Scientist: The target is a Cupin 2 conserved barrel domain-containing protein from Denitratisoma: MKTTTFKKLCISALLATSALCHAGEPAANAPAPKTADLLTYDRLYTGKNGESHFDKVTVNFKVFQYANDVPPVWVESAGLRPAKAVQFMASPTGWDGRANHPPPRRQFFIVLTGAVAFTASDGETRTLRPGQVLLMEDHQGKGHGSYNADQGISTVVAIPLAD

The starting minibinder is: SREEAFDAAHDFLIEKLKELSDDGGPIEAFESTKGSPAGVFDVYQYLRLRFDVDAVEEVEERLSA

The two are predicted to dock like this:
């Protein structure tokens, strides 16, 4: 028996899923997705006495359909955030920026490969892995430290916001 | 030495930050980052993104010494 038969079985299962997707309902009838089921990311903020702390942001989505007969997408309900810049960076092995410092502005940080740890001035550490997002809003106090938590090089995107 | 070069670059960047900042808080925080390559990068980035000051040539000059 050839490997072709095995692939046909796998394709059949995947195609059944695809066939169900084509029967999508009109955007006006579809409920908005529950935000906790799609995207939640970490946030650093400045609290009392200039100490930084972590919490989480749950993204609220709304339906957006820009043409009839086109399946809708979901976009963040809060709208767009103007960015000042987009910067790709790589942290070498052993990068150690644990001394606390404020970010220059409100800033998104997204890990692409590896792992980067962030320690708030209150002592809590959260490690971001590929696809995880951190919003830094601790620019008005002690800030945070960070270090490369991977055994190799970590790659990230930093997006300082315009405001 | 390499450590002295990083310290010299860091000292330069801190003096630039003092010239631009009215707020003692960020200066004190960044002074504590001295002694590592991460500290040099962090002050350099702050100047660039907060004040639109790109001191890359001054940093590279000191690191090349």
């Amino acid at each position: 028996m050839k490997t072709t038969t095995f692939k046909k079985l796998c394709i059949s299962a995947l195609l059944a899923t695809s066939a169900l997707c084509h029967a999508g309902e009109p955007a006006a009838n579809a409920p908005a997705p529950k935000t906790a089921d799609l995207l939640t990311y970490d946030r650093l903020y400045t609290g009392k006495n200039g100490e930084s702390h972590f919490d989480k942001v749950t993204v609220n989505f709304k339906v957006f359909q820009y043409a009839n007969d086109v399946p809708p997408v979901w976009v963040e309900s809060a709208g767009l955030r103007p960015a000042k810049a987009v910067q790709f960076m790589a942290s070498p092995t052993g990068w150690d920026g644990r001394a606390n410092h404020p970010p220059p502005r409100r800033q998104f940080f997204i890990v692409l490969t590896g792992a980067v740890a962030f320690t708030a001035s209150d002592g809590e550490t959260r490690t971001l892995r590929p696809g995880q997002v951190l919003l830094m809003e601790d620019h008005q106090g002690k800030g945070h430290g960070s270090y490369n938590a991977d055994q190799g090089i970590s790659t990230v995107v930093a997006i300082p916001l315009a405001d | 030495s390499r450590e002295e070069a990083f310290d010299a670059a860091h000292d330069f960047l801190i003096e630039k930050l003092k010239e631009l900042s009215d707020d003692g808080g960020p200066i004190e925080a960044f002074e504590s980052t001295k002694g590592s390559p991460a500290g040099v990068f962090d002050v350099y980035q702050y100047l660039r993104l907060r004040f639109d000051v790109d001191a890359v040539e001054e940093v590279e000059e000191r690191l090349s010494a």

Colleague: All structures and binding changes here are computed predictions, not laboratory measurements.

Scientist: What does Q45→G do in the binder's third helix?

Colleague: Q45 hydrogen-bonds to target Q87. The mutation is predicted to be harmful, leaving no reliable binding pose. Glycine cannot make that side-chain bond and may also loosen the helix.

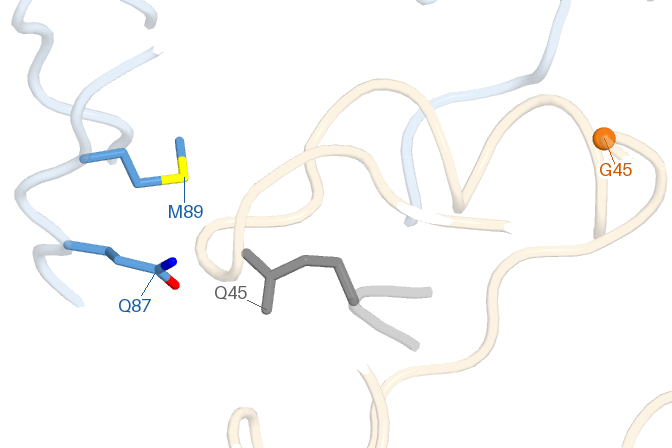
Q45→G overlaid on the earlier pose near target Q87 and M89, with the old side chain gray, the new residue orange and target residues blue. Only one of the repeated predictions is pictured each time, with dashes for its possible hydrogen bonds; the text goes by what most predictions agree on, which may be fewer bonds.

Scientist: And D42→Y, on the same helix?

Colleague: D42 touches and hydrogen-bonds to target H101. The modelled interface improves, making this the working design. Tyrosine lies against target W95, G97 and H101 and bonds to G97's backbone. Its ring probably suits these aromatic surroundings better than a short acid.

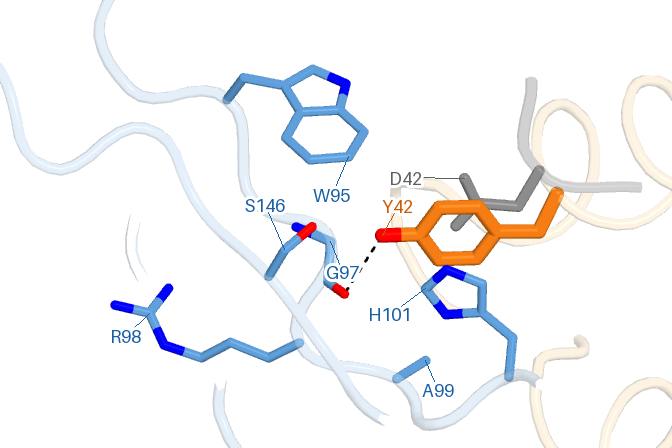
D42→Y beside target W95, G97 and H101.

Scientist: What about A29→I + F30→W in the second helix?

Colleague: A29 grazes target N100, P102, G141 and K142, while F30 rests on target H101 and P102. Predicted affinity is much lower, and the binder's placement becomes uncertain. Either larger side chain could crowd these loops.

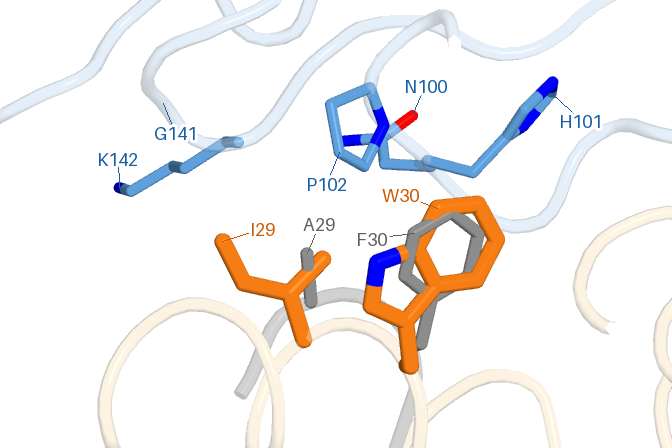
A29→I + F30→W near target N100, H101, P102 and K142.

Scientist: Suppose that lightly touching alanine changes alone, A29→S?

Colleague: The modelled interface deteriorates. Serine still only brushes the same residues, although binder P26 now meets target P102. In this setting, the hydroxyl may lack a partner to compensate for shedding water.

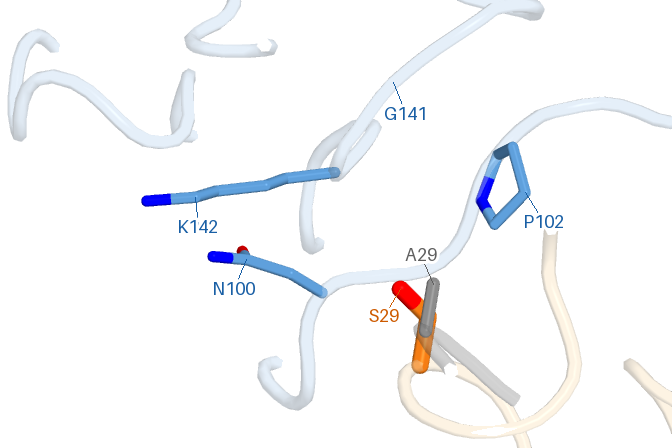
A29→S among target N100, P102, G141 and K142.

Scientist: How does F30→M + D52→G fare?

Colleague: It replaces the ring against target H101 and P102, and a loop aspartate salt-bridged to target K84. The pair is predicted to be very damaging, with no dependable pose. Losing either the flat ring or the charge could be responsible.

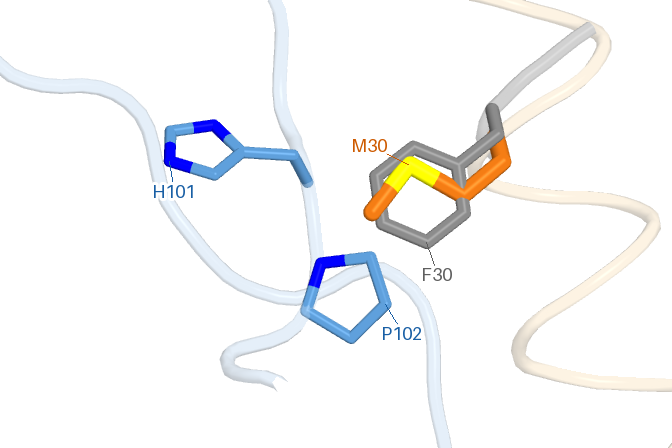
F30→M beside target H101 and P102.

Scientist: And Y42→F + R50→E, both in the third helix?

Colleague: Y42 bonds to target G97, and R50 leans on target P104. Predicted affinity is lower, and the docking is uncertain. The missing hydroxyl and the reversed charge cannot be told apart as causes.

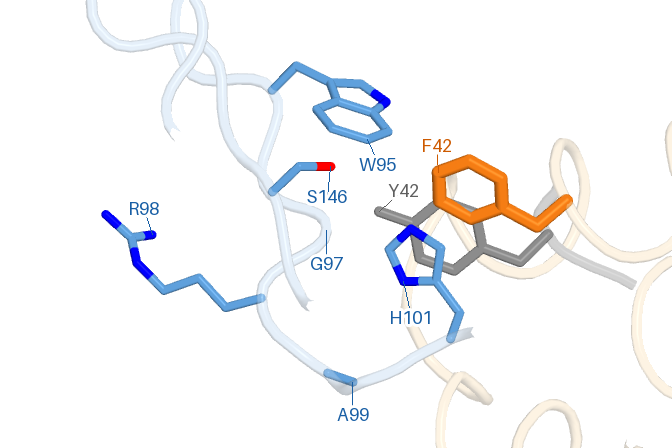
Y42→F near target W95, G97 and H101.

Scientist: What if the pairing is Y42→F + L49→D?

Colleague: L49, also in that helix, contacts target P104 and P160 and has a backbone hydrogen bond with target R105. This mutant is predicted to be harmful. F42 keeps the ring contacts but not the G97 bond. D49 retains P104 and has backbone bonds with target K84 and R105, but loses P160, while binder Q45 and R48 release target Q87. A charge probably suits the nonpolar prolines poorly, though either mutation may contribute.

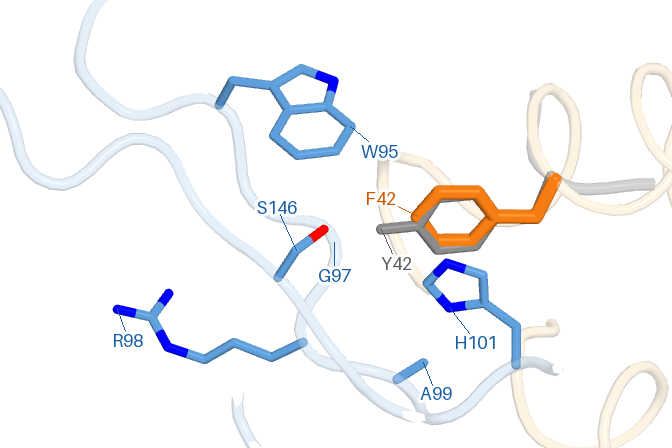
Y42→F with target W95, G97, H101 and S146.

Scientist: What happens with Y46→F?

Colleague: Y46, in the third helix, covers target P103 and P104. The mutation is predicted to be harmless but brings no clear gain, so tyrosine stays. Phenylalanine keeps those contacts, suggesting that the ring does the work.

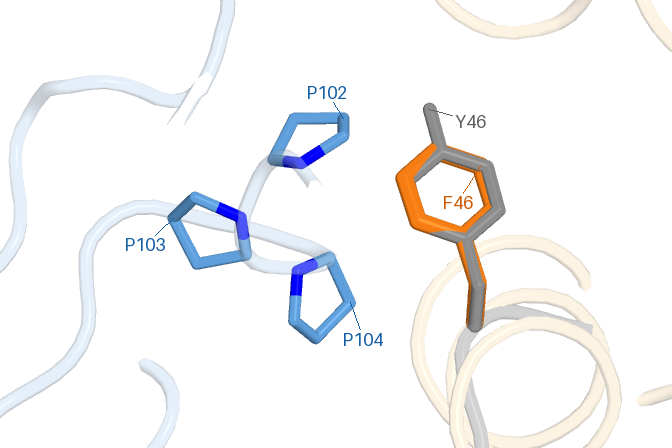
Y46→F beside target P102, P103 and P104.

Scientist: And Y46→V, against those same prolines?

Colleague: Here the modelled interface deteriorates. Valine reaches only P104, while binder F30 slips from target H101 and binder Y42 from target W95. A short, branched side chain seems unable to span this surface.

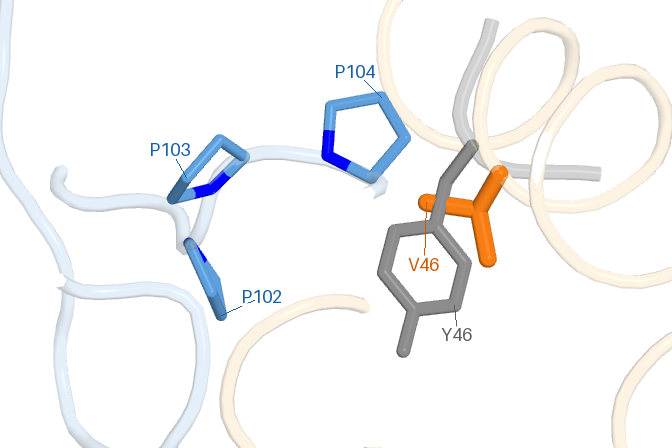
Y46→V beside target P102, P103 and P104.

Scientist: What about P26→A + A29→S in the second helix?

Colleague: P26 has no consistent target contact, and A29 only skims the loops. Predicted affinity is much higher, and both mutations join the working design. A26 touches target P102 and bonds backbone to backbone with target G141. S29 meets target N100 and K142, bonding to K142's backbone. Binder D23 also bonds to G141, binder Y46 reaches P102, and binder Y42 switches its hydrogen bond from target G97 to W95.

Alanine has the backbone NH that proline lacks, which plausibly lets the helix settle against the loop. Since A29→S alone is predicted to be harmful, P26→A makes the difference when serine is present.

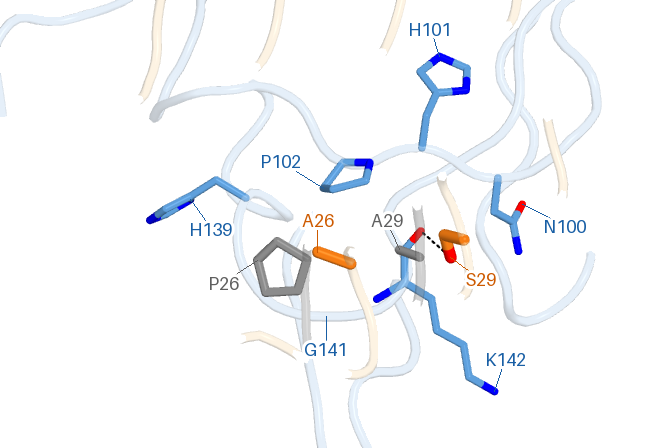
P26→A + A29→S among target N100, P102, G141 and K142.

Scientist: From there, what does S29→A + A38→G do?

Colleague: S29 holds target N100 and K142, while A38, in the third helix, sits on target W95. The modelled interface deteriorates sharply. Both replacements make only glancing contact, binder D23 loses target G141, and binder A26 leaves target P102. Trimming either side chain may loosen the fit.

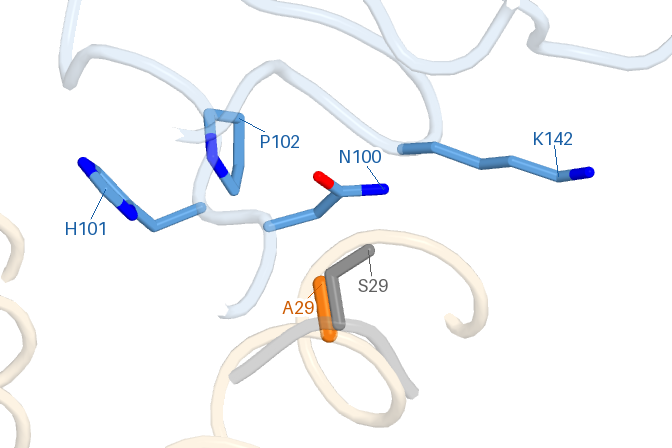
S29→A near target N100, P102 and K142.

Scientist: And A38→V + Y46→H?

Colleague: A38 meets target W95, and Y46 spans target P102 through P104. This is predicted to be very harmful. Valine still touches W95, but histidine keeps only P104, and binder Y42 loses its W95 hydrogen bond. Valine's bulk or histidine's smaller, more polar ring could be at fault.

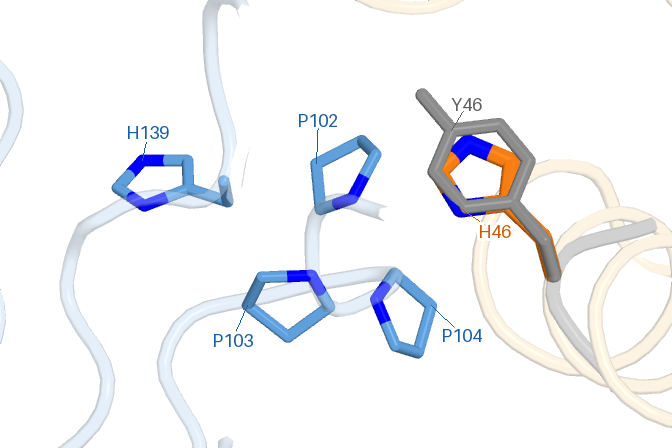
Y46→H beside target P102, P103, P104 and H139.

Scientist: How about A26→P + A38→S?

Colleague: A26 engages target P102 and G141, and A38 rests on target W95. Predicted affinity is far lower, with no convincing pose. Proline removes the backbone donor and serine puts a hydroxyl against tryptophan, so either might matter.

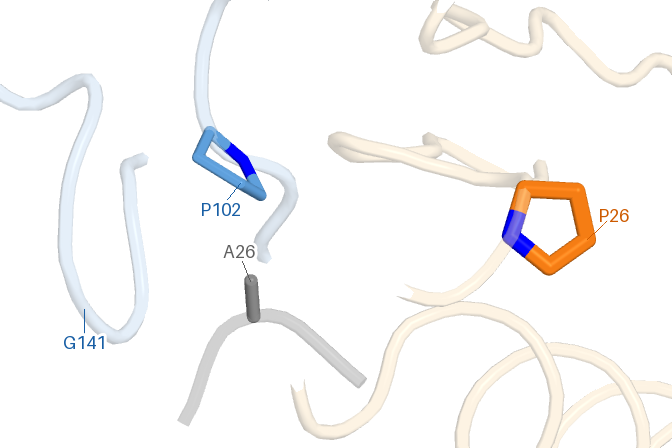
A26→P overlaid on the earlier pose near target P102 and G141.

Scientist: What does A38→Y alone do against target W95?

Colleague: It is predicted to be highly damaging. Tyrosine still touches W95, so the contacts do not explain the drop. The site may simply favor a small residue.

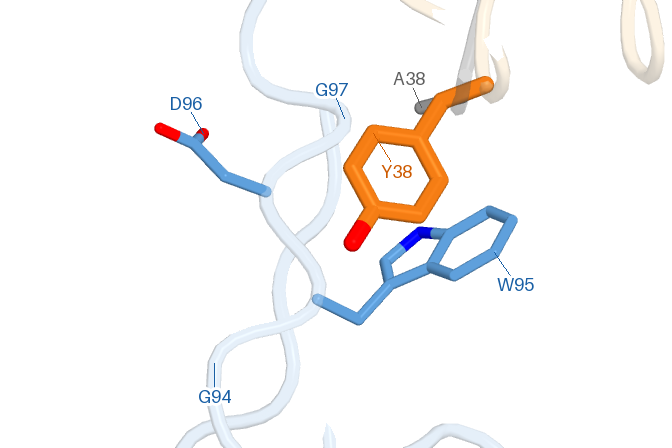
A38→Y beside target G94, W95, D96 and G97.

Scientist: What about Y46→F in the present working design?

Colleague: Y46 now lies across target P102, P103 and P104. This time the mutation is predicted to be advantageous, and it is kept. Phenylalanine touches the same prolines, so the contacts offer no explanation. Perhaps the altered fit favors a wholly nonpolar ring.

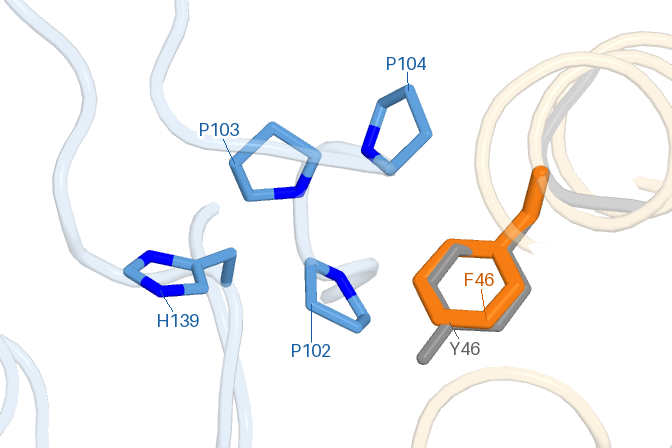
Y46→F with target P102, P103, P104 and H139.

Scientist: And D23→N, in a binder loop?

Colleague: D23 hydrogen-bonds to the backbone of target G141. The modelled interface deteriorates greatly. Asparagine finds no lasting contact, binder A26 loses its G141 bond, and binder S29 no longer nestles against target N100 and K142. Binder F41 and R48 gain contacts with target M89 and Q87, respectively, without compensating. The charged aspartate, a stronger hydrogen-bond acceptor, probably anchors this region.

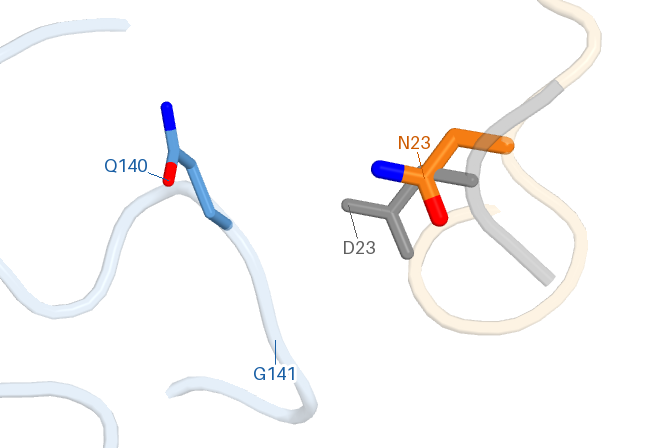
D23→N near target Q140 and G141.

Scientist: What comes of L49→I?

Colleague: L49 lies against target P104 and P160. Predicted affinity is much lower, and the binder has no trustworthy placement. Isoleucine branches nearer the backbone, which may suit both the helix and this surface less well.

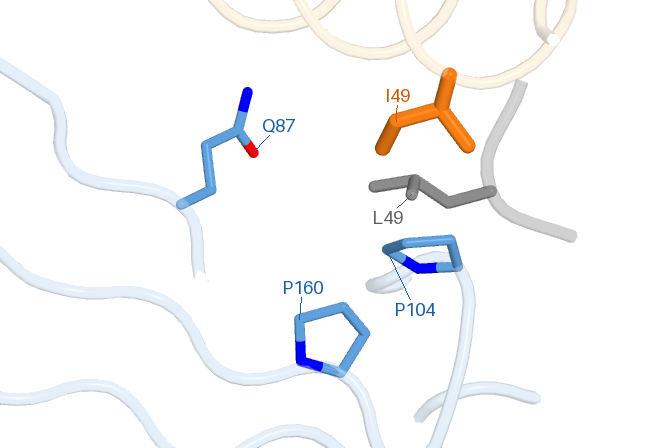
L49→I overlaid on the earlier pose near target Q87, P104 and P160.

Scientist: And F30→L + L49→W?

Colleague: F30 contacts target H101 and P102, and L49 target P104, R105 and P160. Together the mutations are predicted to be very damaging. L30 keeps the same partners, while W49 spreads over target K84, A85, P104 and R105 but misses P160. Tryptophan may be too large, though the lost F30 ring could also count.

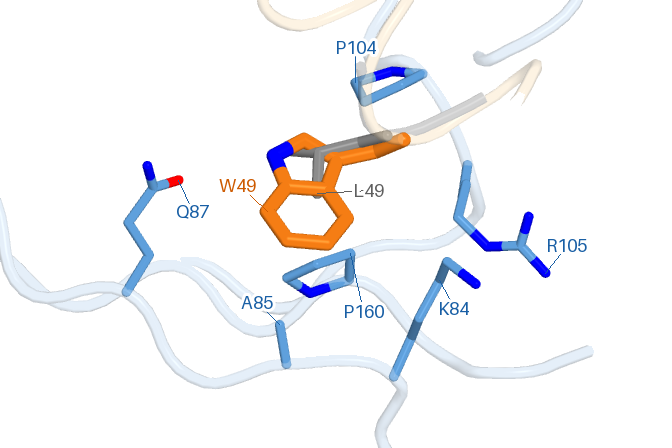
L49→W among target K84, A85, P104, R105 and P160.

Scientist: Which design comes out best overall?

Colleague: The one carrying P26→A + A29→S + D42→Y + Y46→F, with a confidently modelled interface and much higher predicted affinity than the start: SREEAFDAAHDFLIEKLKELSDDGGAIESFESTKGSPAGVFYVYQFLRLRFDVDAVEEVEERLSA

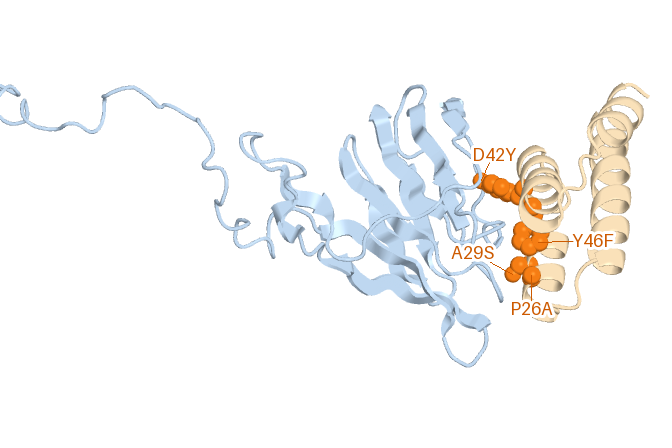
The final complex, with the target pale blue, the binder pale orange and the changed side chains as orange spheres.

Scientist: So what does this target want from a binder?

Colleague: The predictions favor closely fitted nonpolar side chains along the target's proline-rich loop: binder F30 on H101 and P102, F46 across P102 through P104, and L49 on P104 and P160. Around target W95, they favor a small alanine at 38 and tyrosine at 42, alongside binder F41. In the final model, that tyrosine hydrogen-bonds to target W95 and S146.

The target's backbone at G141 and K142 appears to want polar partners acting together: aspartate at 23, a free backbone NH at 26 and serine at 29. Binder Q45 bonds to target Q87, R50 to the target backbone at P104 and H139, and D52 pairs with target K84, although the last two positions change only in double mutants.

The predictions argue against proline at 26, asparagine at 23, bulk at 38, glycine at 45 and a short side chain at 46. At 49, even leucine's isomer is disfavored, so shape appears to matter as well as hydrophobicity.